Engineer: A tyrosine on one of the target's strands sits against both helices of a 63-residue minibinder. The target is a pyridoxamine 5'-phosphate oxidase family protein from Bacillota, possibly just one domain of it.

Target sequence: MNAEKCLQILREIKDVAFATVDESGKPQIRIIDIMLVDSEKLYFCTARGKSFYHQLMKGSNVAITGMNKDYQMIRLNGKAHKLDEQKVWIDRIFKENPSMNNVYPNDSRYVLEAFCIDNGEVEFF

Starting binder: QLVVKDKATPEIKKARAEAVKENRKEEAFLDENGRDNKSAKHKELKAPDDKAFRAFMALVDKQ

In silico complex, binder last:
Amino acid sequence: MNAEKCLQILREIKDVAFATVDESGKPQIRIIDIMLVDSEKLYFCTARGKSFYHQLMKGSNVAITGMNKDYQMIRLNGKAHKLDEQKVWIDRIFKENPSMNNVYPNDSRYVLEAFCIDNGEVEFF
Amino acid sequence: QLVVKDKATPEIKKARAEAVKENRKEEAFLDENGRDNKSAKHKELKAPDDKAFRAFMALVDKQ
Repeated sequence: MNAEKCLQILREIKDVAFATVDESGKPQIRIIDIMLVDSEKLYFCTARGKSFYHQLMKGSNVAITGMNKDYQMIRLNGKAHKLDEQKVWIDRIFKENPSMNNVYPNDSRYVLEAFCIDNGEVEFF
Repeated sequence: QLVVKDKATPEIKKARAEAVKENRKEEAFLDENGRDNKSAKHKELKAPDDKAFRAFMALVDKQ
């Protein structure tokens, strides 16, 4: 089992439990869609106005878990960071996830900012 | 860099396979709304339980 395969399992699940740490040091959690996986990196996005966005900007420590229909489970503990080329990455995310156009048509997609996880530990069960 | 810890021991793999097998019985037993499937083939099926899934999760929890 390698990192690319573990991240592809998360991508296939798509809707995963995603934990952050708020500014008070308390855990926060929600369902987040994994938008793409490439070169042992996991990509996702969130809107600038959401508490999730602010928590990511305040601290990099994140945790993800998910289980697929074959009961394969992934636990990721890692660090997330915001990507530099935002338009490029948001456009690629929408290309890889066309249903996003139903929710964020046209230029409304750019309220979202793209993030990446490429450092940490992944457990496979 | 992501470091992988493969915790799918032979015991976990075996218990997972049994849990998946029981879950496939449940999918055939119930329709898409969680009700009894009325197909003729379905009526011959025995309703599954969650014993295999609990055993699988107990092994995972030990890791």

How do they fit together?

Analyst: The structures and binding outcomes here all come from computer models, not measurements. That tyrosine is target Y71, and the binder's helices also cover target M67, M73 and F125. The binder's opening strand and the loop after it pair, backbone to backbone, with the target strand running from around G120 to F124. Each variant is compared with its parent, the best design so far.

Engineer: I'm tempted to drop N23L with H42G. Would that mean missing a better binder?

Analyst: Yes, keep it; it is predicted to bind better and becomes the parent. In helix 1, leucine gives up asparagine's hydrogen bond to target Y71 but still lies against it, and binder R24 gains a hydrogen bond to the target's K69 backbone. Position 42 has no steady target contact either way. Leucine plausibly suits the aromatic ring, but neither substitution can be credited alone.

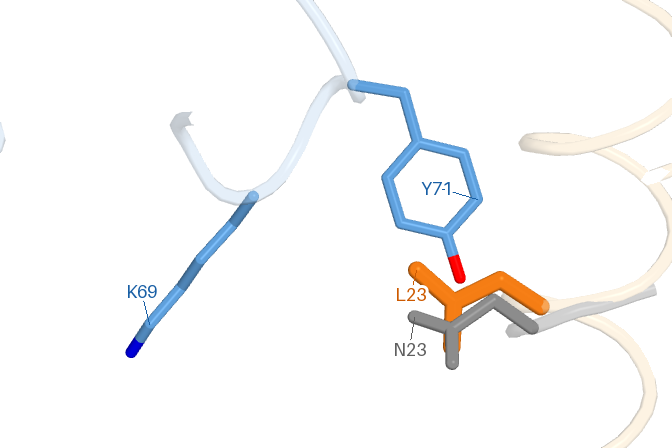
N23L near target K69 and Y71, with the old side chain gray, the new one orange and target residues blue. Here and below, any dashes link polar atoms that lie close in one sampled model; a bond that most other predictions lack is treated as absent in the text.

Engineer: Q1N: good idea or bad idea?

Analyst: Neither, really. Predicted binding holds steady. Both residues make backbone hydrogen bonds to target D118 and G120, which a shorter side chain leaves intact.

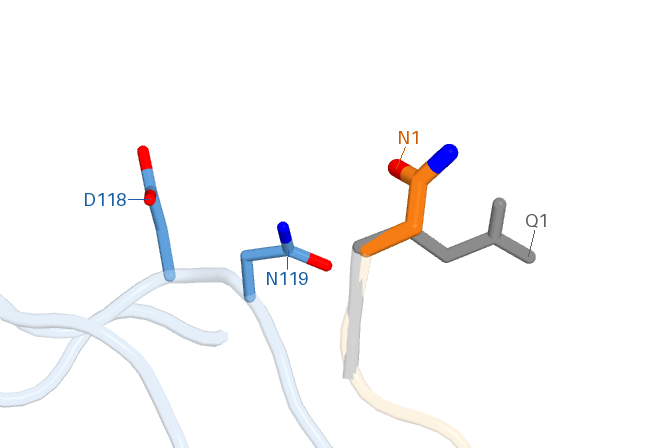
Q1N beside target D118 and N119.

Engineer: Were the binder to carry D6E and F53M, how would it fare?

Analyst: Likely far worse than the parent, with no reliable binding arrangement. In the parent, strand residue D6 touches target M1, and F53 in helix 2 rests on target M67 and Y71. Losing that aromatic ring may be the trouble, but the substitutions come together, so the blame is unresolved.

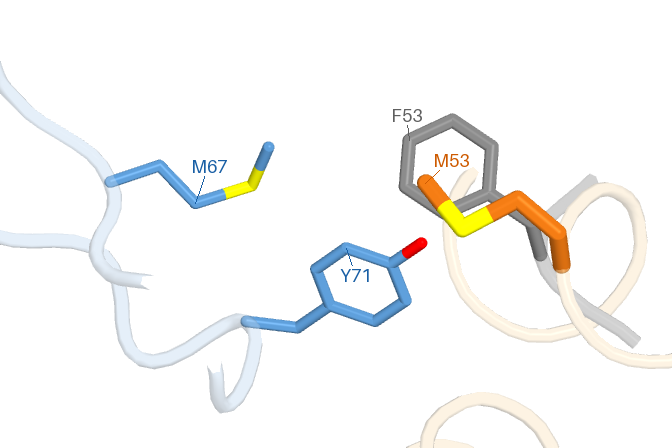
F53M beside target M67 and Y71.

Engineer: Is the A8S variant predicted to bind more tightly?

Analyst: No, about as tightly. In the loop after the strand, serine keeps alanine's backbone hydrogen bond to target F124 and its packing against F124 and F125. The added hydroxyl seems to be tolerated without contributing.

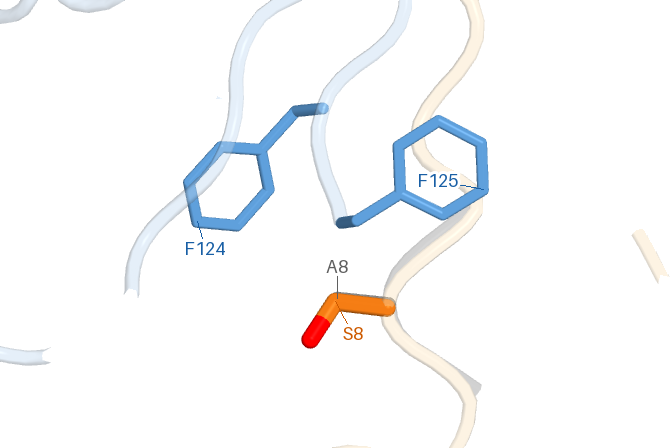
A8S beside target F124 and F125.

Engineer: Does Q1G lose predicted affinity?

Analyst: No, it is preserved in the model. Even without a side chain, position 1 keeps its hydrogen bonds to target D118 and G120, suggesting that the backbone does the work.

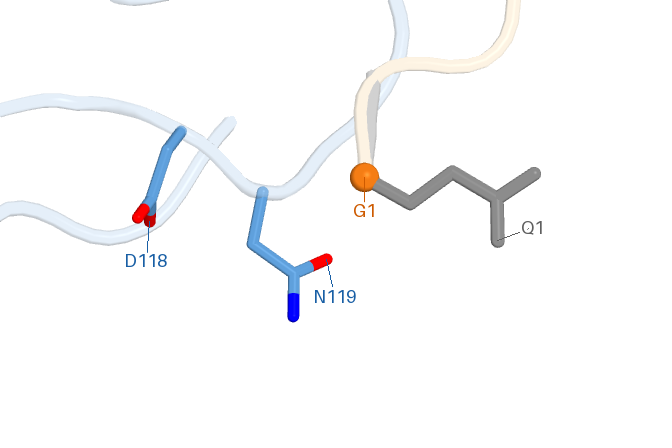
Q1G beside target D118 and N119.

Engineer: Is L2K likely to strengthen binding?

Analyst: No, it is expected to weaken it greatly, and no trustworthy placement emerges. The parent's L2 nestles among target L7, V122 and the D118 to G120 stretch. Lysine probably brings a charge into a spot that favors a hydrophobic side chain.

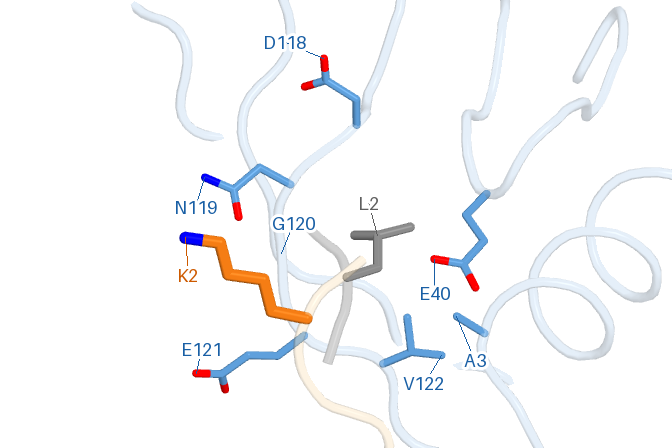
L2K among target A3, E40 and D118 through V122.

Engineer: Would skipping R16V mean missing a better binder?

Analyst: No, drop it; predicted binding declines sharply, leaving no dependable model of the complex. From helix 1, R16 lies along target Y71 and Q72 and hydrogen bonds to the F125 backbone. Valine lacks both the reach and a side-chain hydrogen bond donor, which may explain the loss.

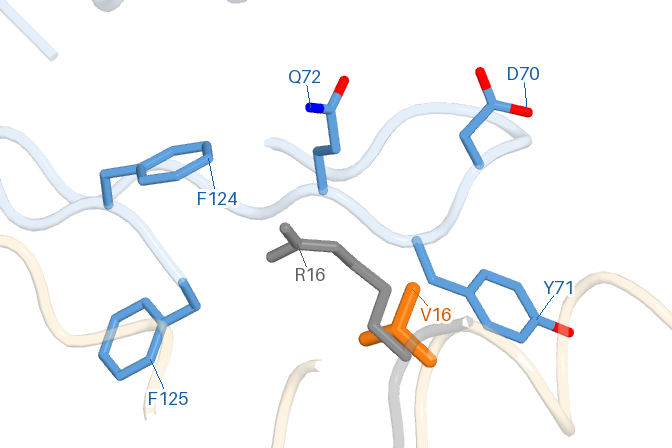
R16V near target D70, Y71, Q72, F124 and F125.

Engineer: Is A19V a good idea or a bad one?

Analyst: A bad one; modelled binding drops. Valine touches target Y71, as alanine does, but binder V20 loses its contact with that ring and binder R24 loses its bond to the target's K69 backbone. The extra bulk seems to nudge helix 1 out of place.

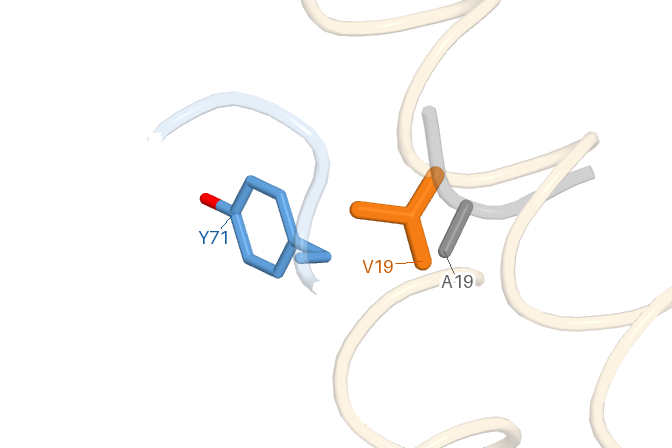
A19V beside target Y71.

Engineer: How would the binder fare with A19E?

Analyst: Likely far worse than the parent; the model finds no convincing way to dock it. Where alanine sits against target Y71, glutamate would have to fit both a longer side chain and a charge.

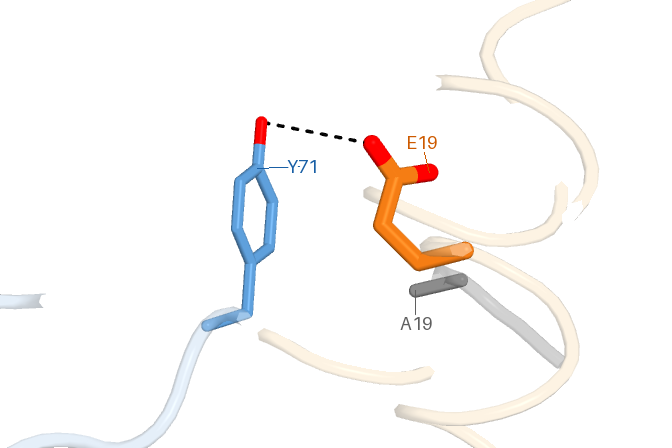
A19E beside target Y71.

Engineer: Does D49H bind more tightly than the parent in the model?

Analyst: Yes, it is predicted to bind much more tightly, and it becomes the parent. Aspartate at this helix 2 position has no steady target contact, whereas histidine hydrogen bonds to target Y71. Its ring presumably puts a polar nitrogen where the tyrosine can reach it.

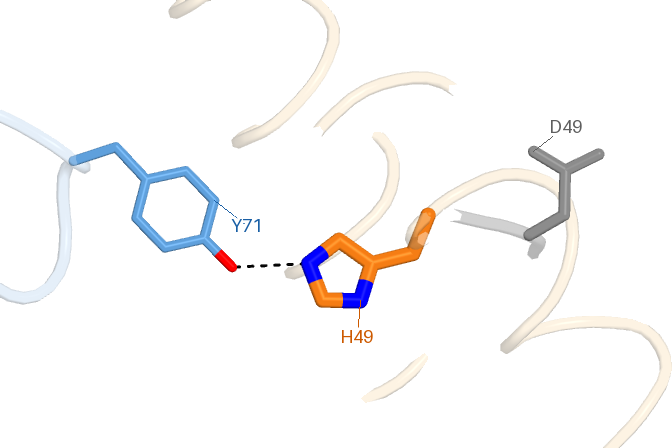
D49H beside target Y71.

Engineer: Is L2H expected to lose affinity?

Analyst: Yes, predicted affinity is lost. Histidine picks up target A3, E40 and I117 and hydrogen bonds to the E40 and G120 backbones, but no longer touches target L7. Binder Q1 loses its bond to target G120, while binder V4 and K5 lose packing on target C6 and E121, respectively. The new polar contacts apparently don't repay a poorly seated strand.

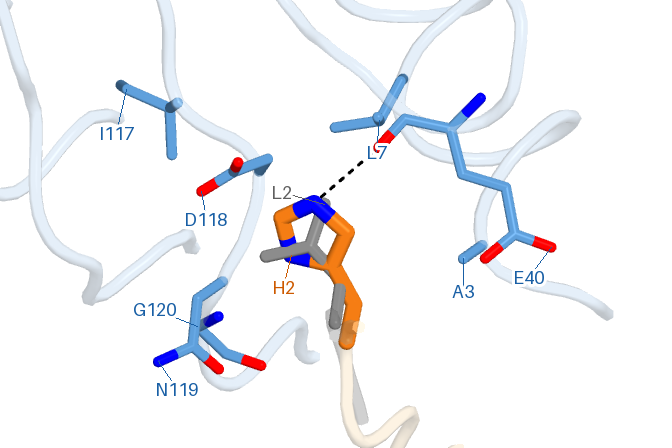
L2H among target A3, L7, E40 and I117 through G120.

Engineer: Is P48A likely to strengthen binding?

Analyst: Yes, likely, and it becomes the parent. Neither residue has a steady target contact, so the contacts don't explain it. Alanine generally suits a helix better than proline and might steady helix 2 next to binder H49, but that is a guess.

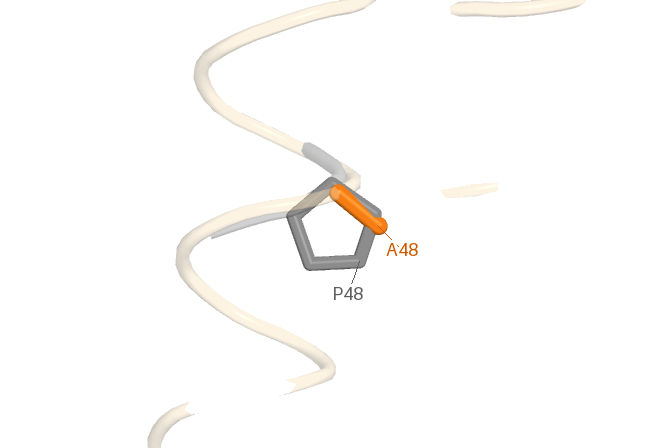
P48A, with no target residue close enough to be drawn.

Engineer: If I drop R16H, do I miss a better binder?

Analyst: No, drop it; computed binding falls steeply. Histidine still touches target Y71 and bonds to the D70 backbone, but loses arginine's contacts with Q72 and F125. Binder V4, A8 and I12 also lose packing on target C6, F124 and F125, respectively. As with valine, the shorter side chain seems unable to tie helix 1 to the end of the target strand.

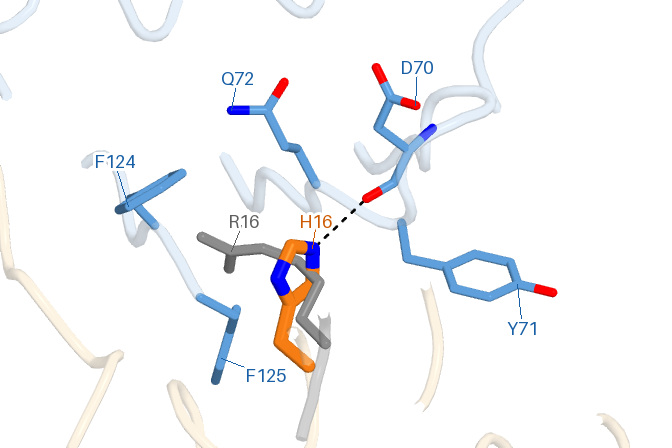
R16H near target D70, Y71, Q72, F124 and F125.

Engineer: K5R: good or bad for binding?

Analyst: Neither; predicted binding barely moves. Arginine packs less against target E121 but keeps lysine's salt bridge to it, along with the backbone bonds to target V122 and F124.

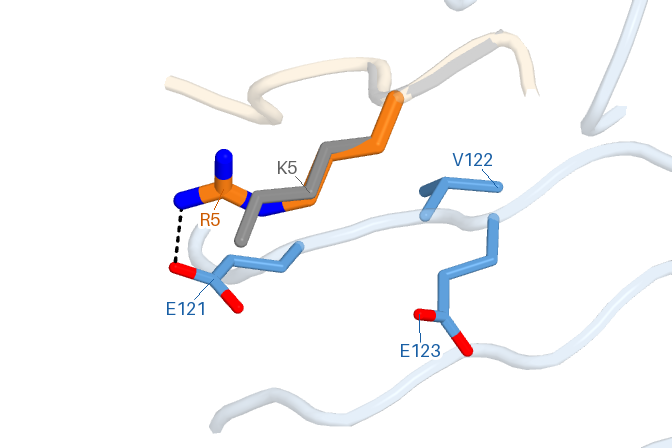
K5R beside target E121, V122 and E123.

Engineer: Were the binder to carry Q1H, how would it compare?

Analyst: Likely on par with the parent. The backbone bonds to target D118 and G120 persist, as they do with asparagine and glycine.

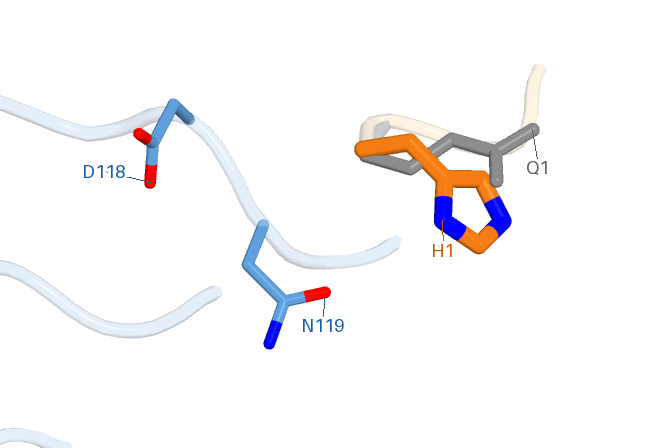
Q1H beside target D118 and N119.

Engineer: Is the A19K variant predicted to bind more tightly?

Analyst: No, much less tightly. Lysine keeps alanine's contact with target Y71 and adds a hydrogen bond, but binder H49 loses its own bond to that tyrosine. Binder V20 and R24 lose their packing and salt bridge with target D70. Valine, glutamate and lysine all fare worse here, which points to limited room.

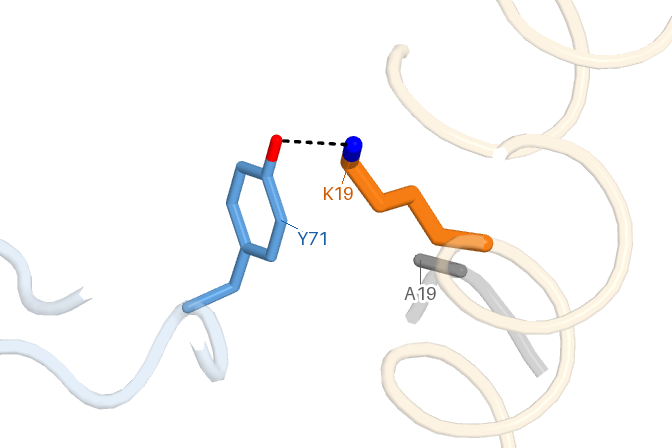
A19K beside target Y71.

Engineer: Does Q1E with L2G lose affinity in the model?

Analyst: Yes, the predicted loss is large. Position 1 keeps its backbone bonds, but glycine only grazes target G120, abandoning leucine's contacts with L7 and V122, and binder V4 slips off target C6. The missing leucine is the likelier cause, given the earlier variants at both positions, though neither substitution appears alone.

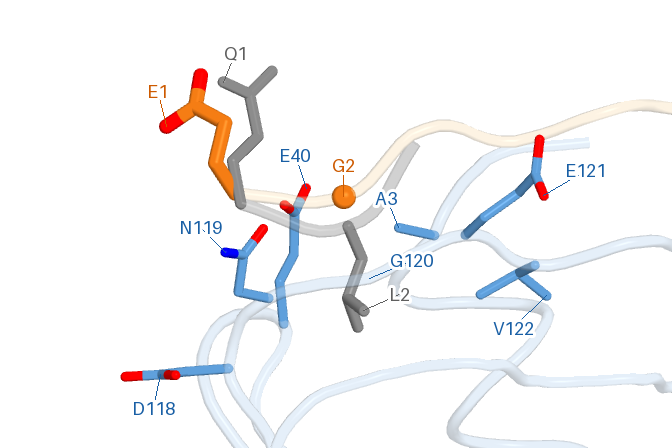
L2G and Q1E near target A3, E40 and D118 through V122.

Engineer: Is R24W with H49M likely to strengthen binding?

Analyst: No, it probably weakens it severely. Tryptophan hardly reaches target D70, forfeiting arginine's salt bridge there and its bond to the K69 backbone. Methionine only brushes target Y71, without histidine's hydrogen bond. Binder K5 also loses packing on target E121. Hydrophobic side chains seem poor replacements for these polar links, though the cost can't be divided between them.

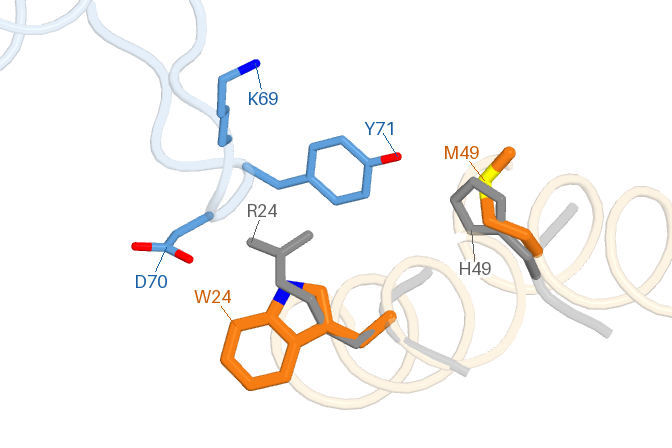
R24W and H49M near target K69, D70 and Y71.

Engineer: I'm tempted to drop K5Y. Would I miss a better binder?

Analyst: No, it is predicted to bind about the same, so the parent stays. Tyrosine loses the salt bridge to target E121 but still packs against it and keeps the backbone bonds to V122 and F124. Binder H49 also gains packing on target Y71. The positive charge at position 5 appears dispensable.

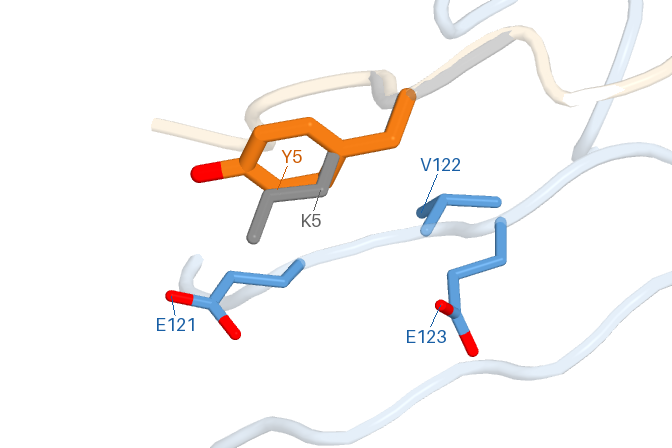
K5Y beside target E121, V122 and E123.

Engineer: Which design comes out best overall?

Analyst: The one carrying N23L, H42G, P48A and D49H. It is predicted to bind far better than the start, with a confidently modelled interface.

Final binder: QLVVKDKATPEIKKARAEAVKELRKEEAFLDENGRDNKSAKGKELKAAHDKAFRAFMALVDKQ

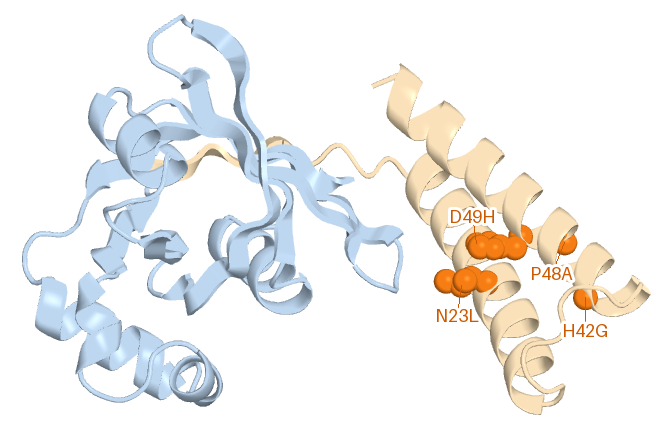
The whole final complex, with the target pale blue, the binder pale orange and side chains that differ from the start as orange spheres.

Engineer: What does this target want from a binder?

Analyst: The predictions favor a strand paired along target G120 to F124, with hydrophobic L2 seated against target L7 and V122. Binder positions 1 and 5 accept varied side chains, apparently because they work mainly through the backbone, and position 8 takes alanine or serine.

Around target Y71, they favor small A19, a long R16 that reaches the target's F125 backbone, and H49 as a hydrogen bond partner. Alanine is preferred to proline at binder position 48. The best design also has L23 and F53 against the tyrosine and R24 paired with target D70, though these are varied only alongside other substitutions. Binder F56, M57 and V60 cover target M73 but go untested.

The predictions argue against polar side chains or glycine at position 2, shorter ones at 16, larger ones at 19, and replacing the polar pair at 24 and 49 with hydrophobic residues. A new hydrogen bond is no bargain in these models when neighboring contacts are lost with it.